The target was small ribosomal subunit protein bS20 from Oscillospiraceae.

Target sequence: MAAAKNAGPKKRPTPEKRDKTNKIRAARNKATKSALKTAIKKAYVGGTDRVAVIRYAIKRVDQACAKGILHKNNAARKKSQLMKLLNKAS

Starting nanobody, numbered sequentially along its chain: EVQLVESGGGQVETGGSLRLSCQASGSISDIYMWAWFRQRPGKEREFVATIMIDGYNPTYGSSVKGRFTISRDNAKSTVYLQMNSLKPEDTAVYYCYAMDGKSESWGQGTQVTVSS

Here is the predicted structure of the unmutated complex.
């Protein structure tokens, strides 16, 4: 029988590199979610040029969904709410 | 300036289907998003469906989800609304809507009447 199979370290990326990548990705996702929350809040508050603010919020929702930061169902719900606001502002 | 023209409206029996079309002309290169709205008799206008210019993540109002499908043909600068399993409650004037980076455009509306 072959000499004992070496049960040495599993083949995986170094822990240090994986930790750095995860932290960078998490920070970008958090920033994107925070920017999205702000854009949606501005759309609900109203003010000057409300159609433009709502348009921007819709764009941010779709961008977050395309990046995988929002699930499609969540993004659809937020867009539906923003379209209702847009309808009233128009 | 963008001009939107709806077509495909008409009268149909409950359970039937219709396909609405809306074609854009004019300064169409900046169109970012299409939508359909409708106004039922005696009611305020309401959101029906929206689709991004690249076809991403079509979104529907709760009263039409599962029955209506929004799609677009970018080569023809046209958005569509396929309406299936129509109900009398779907009787309304349907408005096409397009948004670009600067402004919004509305169509003149097309009547859909669903008879019992």
């Amino acid at each position: 029988m072959a000499a004992a199979k070496n049960a040495g370290p599993k083949k995986r990326p170094t822990p240090e590199k994986r930790d750095k990548t995860n932290k960078i990705r998490a920070a970008r996702n958090k920033a994107t979610k925070s920017a999205l929350k702000t854009a949606i809040k501005k759309a609900y508050v109203g003010g000057t040029d409300r159609v433009a603010v709502i348009r921007y919020a819709i764009k941010r929702v779709d961008q977050a969904c395309a990046k995988g930061i929002l699930h499609k169902n969540n993004a659809a719900r937020k867009k539906s709410q923003l379209m209702k606001l847009l309808n009233k502002a128009s | 300036e963008v001009q939107l023209v709806e077509s495909g409206g008409g009268q149909v029996e409950t359970g039937g289907s219709l396909r609405l079309s809306c074609q854009a002309s004019g300064s169409i290169s900046d169109i970012y998003m299409w939508a359909w709205f409708r106004q039922r008799p005696g009611k305020e206008r309401e959101f029906v469906a929206t689709i991004m210019i690249d076809g991403y993540n079509p979104t529907y109002g709760s009263s039409v989800k599962g029955r209506f499908t929004i799609s677009r043909d970018n080569a023809k600068s046209t958005v569509y609304l396929q309406m299936n399993s129509l109900k009398p409650e779907d009787t309304a004037v349907y408005y096409c809507y397009a948004m670009d980076g600067k402004s919004e455009s509305w169509g003149q509306g097309t009547q859909v009447t669903v008879s019992s």

Nothing was measured: all structures and effects on binding were predicted by a model.

In the first trial, putting T59→Y + Y97→I + K102→D into the binder made predicted affinity fall sharply. T59 had hydrogen-bonded to target K79 and rested against A76 and S80, while Y97 lay on target L86. The variant could not be placed reliably, so the cause stayed unclear. The starting design remained the template, the best design so far and the basis for the next trial.

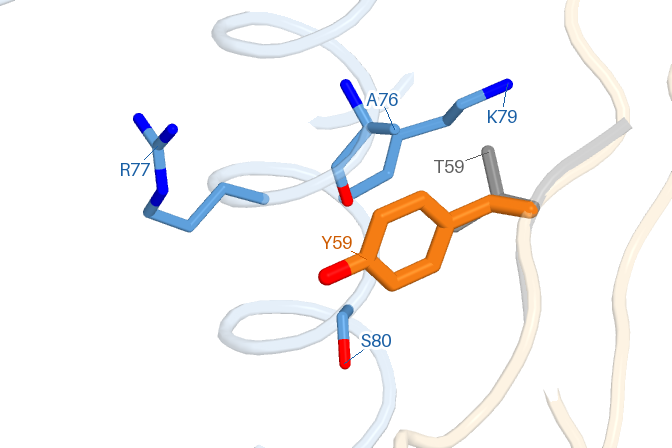
T59→Y laid onto the earlier pose, with the old side chain gray, the new one orange, and target A76, R77, K79 and S80 blue. The close-ups each come from a single predicted structure, whose polar contacts are dashed; the text goes by what most predictions agree on, which may be fewer bonds.

Carrying Y32→Q + M52→W + T59→W, the binder formed a weaker predicted interaction than the template did. Q32 traded target K59 for a hydrogen bond to R55, and both tryptophans reached target I58. The binder shifted, and its R45 lost hydrogen bonds to the target backbone at N87 and S90, perhaps the price of accommodating two large rings.

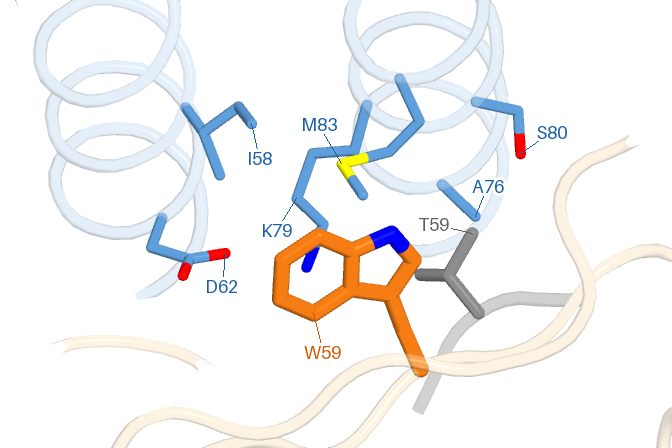
T59→W beside target I58, K79 and M83.

M52→A was an affinity-enhancing substitution in the modelled complex. In CDR2, methionine had pressed against target D62, which alanine only grazed. Removing a long nonpolar chain from beside a carboxylate may have eased crowding or left the charge better solvated. This variant became the template.

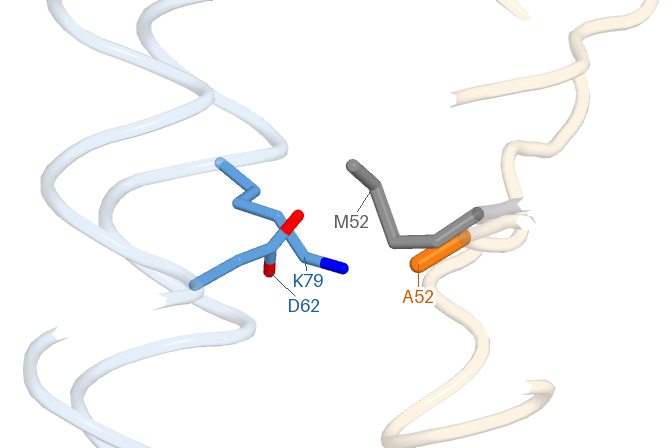
M52→A beside target D62 and K79.

Y32→Q + T59→Y + M99→I was predicted to impair binding severely. Y32 had hydrogen-bonded to the target backbone at R55 and K59, T59 had lain along target A76, K79 and S80, and M99 had leaned on target R55. No dependable pose emerged to show which contacts survived.

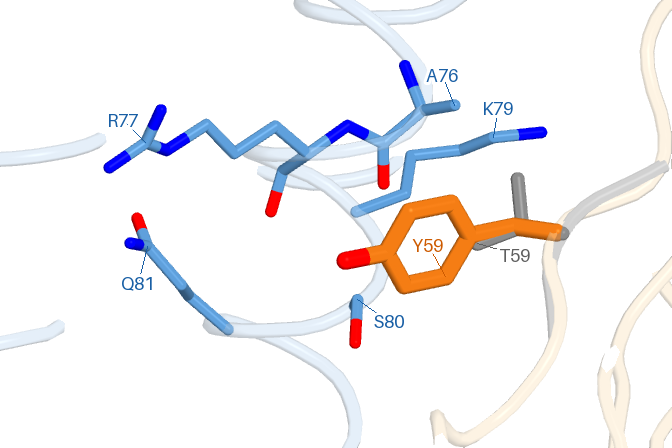
T59→Y laid onto the earlier pose, near target A76, K79 and S80.

When N57→I + G101→L + S103→D went into the binder, expected affinity dropped steeply. Isoleucine could not supply the side-chain hydrogen bond that N57 had made to the backbone of target K72. G101 and S103 in CDR3 had only brushed target R55. With the new pose uncertain, that bond was just one possible explanation.

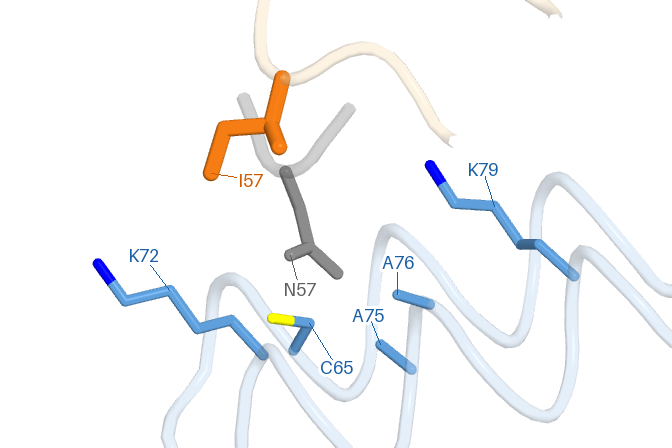
N57→I beside target C65, K72 and K79.

With Y32→F + Y97→N + D100→Y, the modelled interaction was far weaker than the template's, and the binder found no convincing placement. Small, polar asparagine may have been a poor replacement for the ring on target L86. However, Y32 and the backbone of D100 had both hydrogen-bonded to target R55, so any of the three could have mattered.

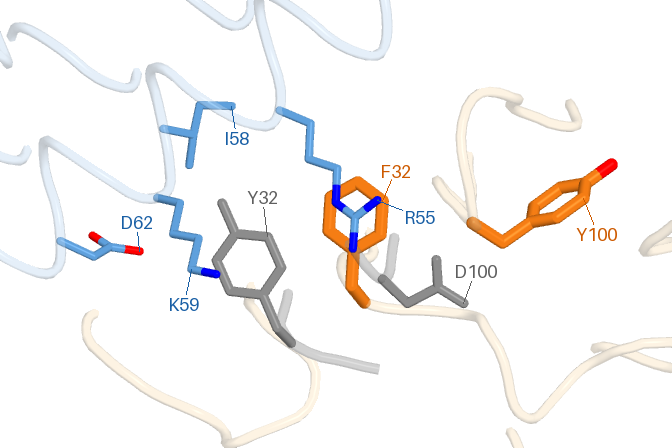
Y32→F + D100→Y beside target R55, I58 and K59.

A35→S + Y56→G + S103→I was strongly affinity-reducing in the computed complex. Position 35 still skimmed target M83, positions 56 and 103 lost only marginal contacts, and binder M33 gained one with target I58. These small differences did not explain the drop.

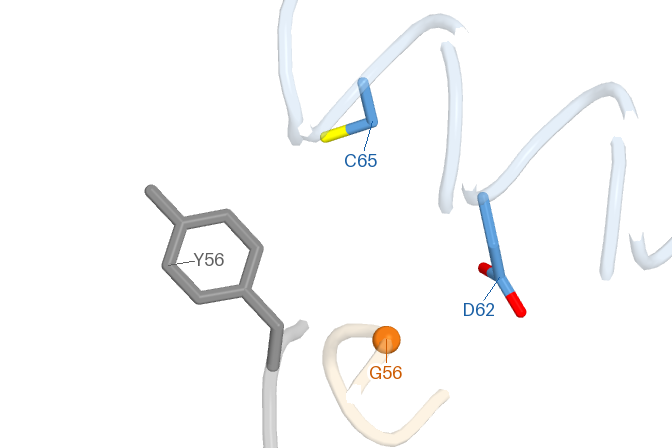
Y56→G with target D62 and C65.

Y32→F alone was predicted to make essentially no difference to binding. The CDR1 ring lost its hydrogen bonds to the target backbone but lay against target R55 and K59, suggesting that the hydroxyl was dispensable. The template kept Y32.

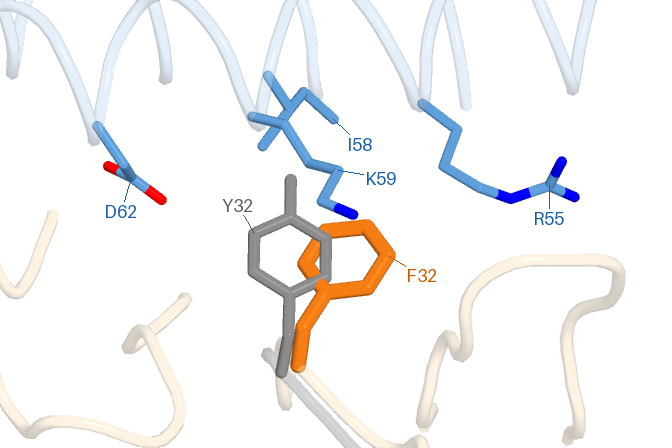
Y32→F beside target R55, I58, K59 and D62.

Putting Y32→F + M33→T + K102→Y into the binder raised predicted affinity, and all three were carried forward. F32 covered target R55, I58 and K59. Where M33 had touched target M83, T33 hydrogen-bonded to target D62 and K79, charged partners well suited to a hydroxyl that can both donate and accept. Position 102 kept its backbone bond to target R55. Elsewhere, binder A35, T50 and A52 settled against the target, while F37 lost target M83 and both N57 and T59 lost contacts with target K79. T33 was a plausible source of the gain, but it was not tested alone.

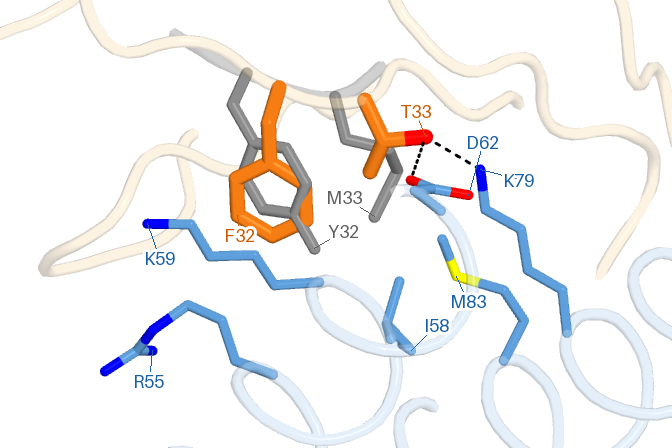
Y32→F + M33→T among target R55, I58, K59, D62, K79 and M83.

Carrying I51→L + D100→Q + E104→L, the binder was expected to hold the target far more weakly than the new template did. L104 exchanged a salt bridge with target R55 for nonpolar contact with target V51 and R55, and binder F32 slipped off target I58. Q100 gained a backbone bond to target R55, while L51 stayed peripheral. Removing two negative charges near that arginine may have outweighed the new contacts.

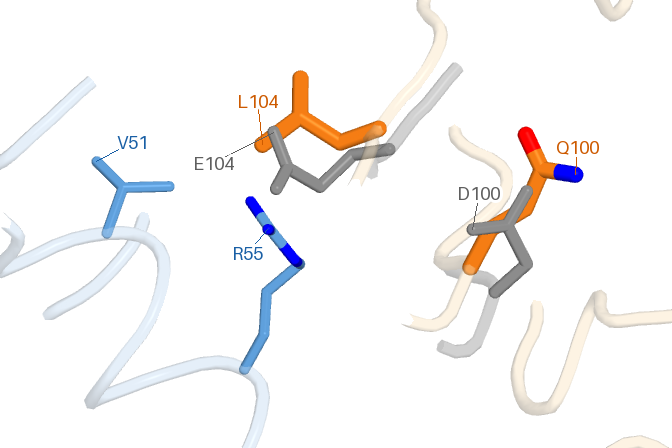
D100→Q + E104→L beside target V51 and R55.

In the modelled complex, T33→A + P58→V + Y97→F greatly reduced affinity. F97 kept target L86 and added M83, and V58 remained at the margin. A33, however, could not hydrogen-bond to target D62 or K79, and binder A35 lost target M83. The missing threonine hydroxyl seemed the likeliest cause.

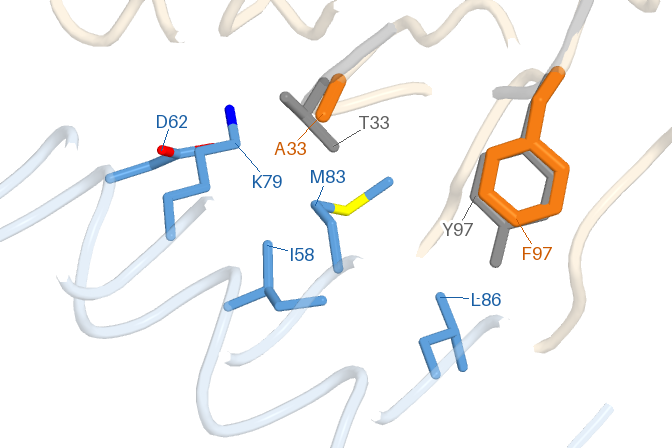
T33→A + Y97→F with target D62, K79, M83 and L86.

W34→Y + N57→M + S103→R left predicted binding about the same. M57 extended from target C65 to A75 and K79, Y34 made no lasting contact, and R103 only skirted target R55. The template was unchanged.

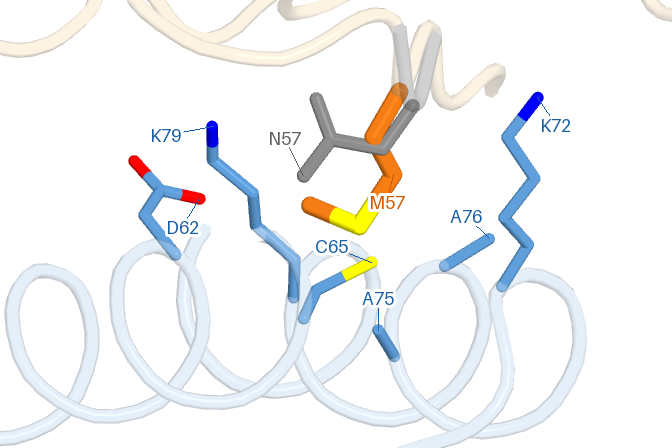
N57→M beside target C65, A75 and K79.

When N57→M went in alone, computed affinity held. Methionine kept target C65 and this time reached K72 and A76. Its changing partners suggested a flexible chain with no particular pocket to fill. The template retained N57.

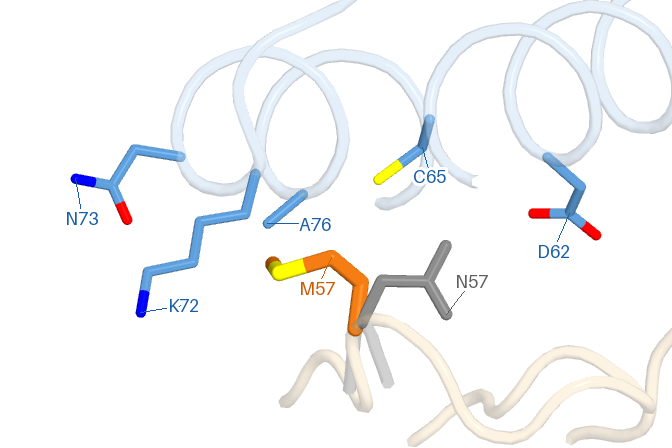
N57→M beside target C65, K72 and A76.

Bearing F32→Y + A35→M + S103→Y, the binder made a far weaker predicted interaction than the template and had no trustworthy pose. Tyrosine and phenylalanine had earlier been interchangeable at 32, and S103 hardly met the target. Suspicion therefore fell on position 35, where alanine had fitted against target M83 and methionine may have lacked room.

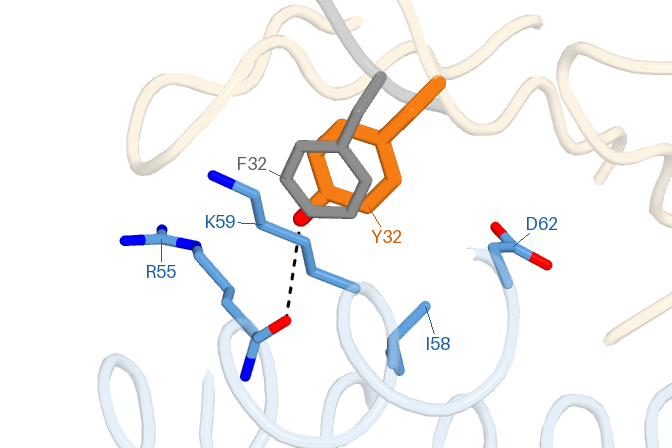
F32→Y beside target R55, I58, K59 and D62.

Y102→I + S103→I + E104→D was computed to be strongly affinity-reducing. The backbone bond from position 102 and the salt bridge from 104, both to target R55, survived. Yet binder F32 lost target R55 and I58, and T33 lost its bond to target D62. Changes in CDR3 appeared to have unsettled CDR1.

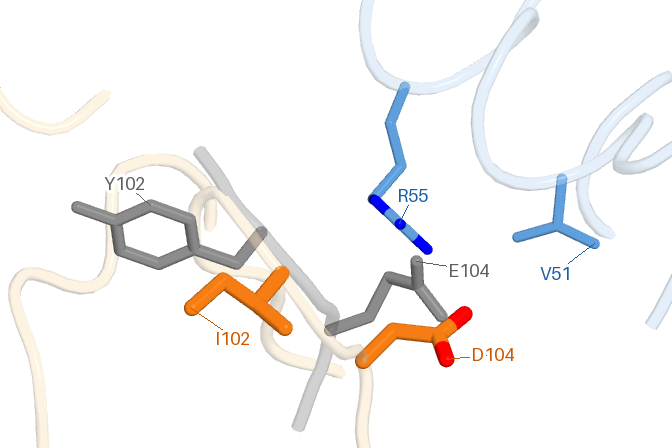
Y102→I + E104→D beside target V51 and R55.

I51→V + D54→Y + P58→E was expected to make little difference to binding. Before and after, these CDR2 positions merely grazed target K79, A66 and A76, respectively, which probably explained their tolerance. None of the substitutions was kept.

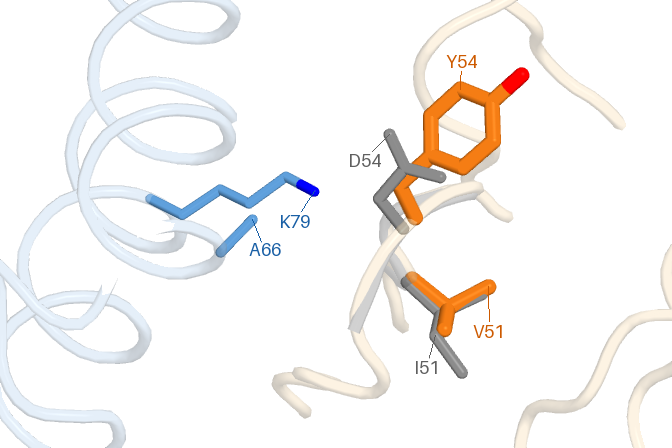
I51→V + D54→Y with target A66 and K79.

Introducing T59→P + Y97→I + G101→V lowered predicted affinity greatly and left the pose unresolved. T59 had sat on target A76 and S80, and Y97 on target L86. Besides altering these contacts, adding proline and replacing glycine could each have strained the binder's backbone.

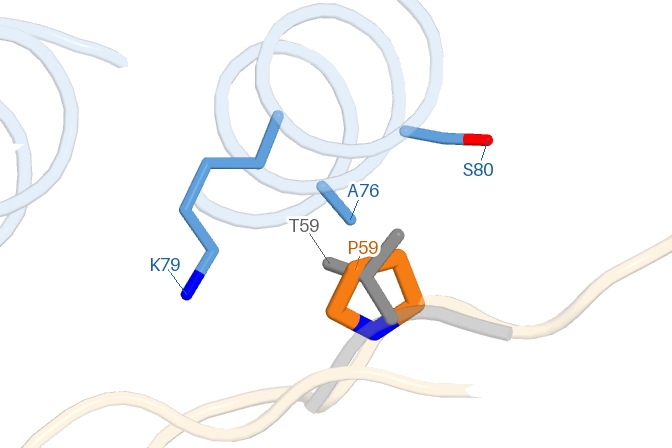
T59→P beside target A76, K79 and S80.

Carrying F32→H + T33→V + T50→M, the binder formed a much weaker modelled interaction than the template. H32 kept only target R55. V33, shaped like threonine but without its hydroxyl, left target D62 and K79 for M83, while M50 added target I58. The binder moved, separating its A35, A52 and M99 from target M83, D62 and I58, respectively. Lost polar bonds and added bulk may both have contributed.

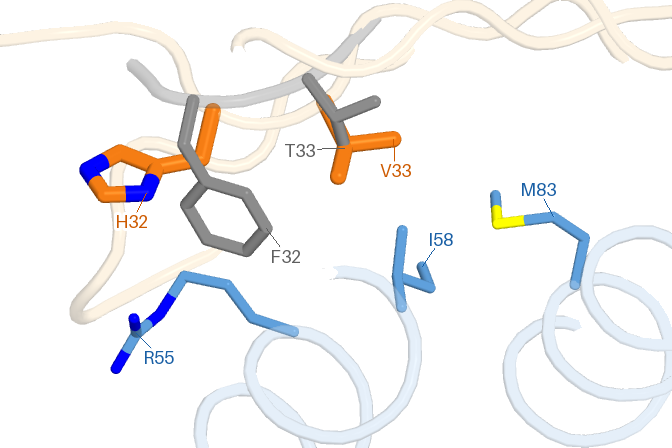
F32→H + T33→V near target R55, I58 and M83, with the old binder laid onto the new pose.

The best design overall carried Y32→F + M33→T + M52→A + K102→Y. It was predicted to bind far better than the starting nanobody, with a confidently modelled interface.

Final sequence: EVQLVESGGGQVETGGSLRLSCQASGSISDIFTWAWFRQRPGKEREFVATIAIDGYNPTYGSSVKGRFTISRDNAKSTVYLQMNSLKPEDTAVYYCYAMDGYSESWGQGTQVTVSS

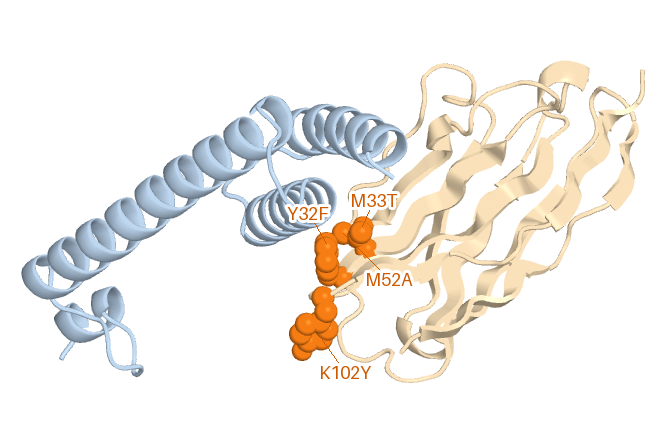
The final complex, with the target pale blue, the binder pale orange, and side chains that differ from the start as orange spheres.

Against this largely helical surface, the predictions favored surrounding target R55, I58 and K59 with the binder's phenylalanine or tyrosine at 32, methionine at 99 and salt-bridging glutamate at 104, with a backbone bond from 102. Near target D62 and K79, they favored small binder residues: a hydrogen-bonding threonine at 33 and alanine at 52, the only improvement isolated by a single substitution. Along the target stretch from A76 to N87, the preferred design kept the binder's compact A35, T50 and T59, aromatic F37, F47 and Y97, and hydrogen-bonding R45.

The predictions disfavored variants that put large rings or proline at binder position 59, enlarged 35 or 50, removed the hydroxyl at 33, or replaced Y97 or E104, although each of these warnings came from combined substitutions. Extra contact through methionine at 57 brought no predicted benefit.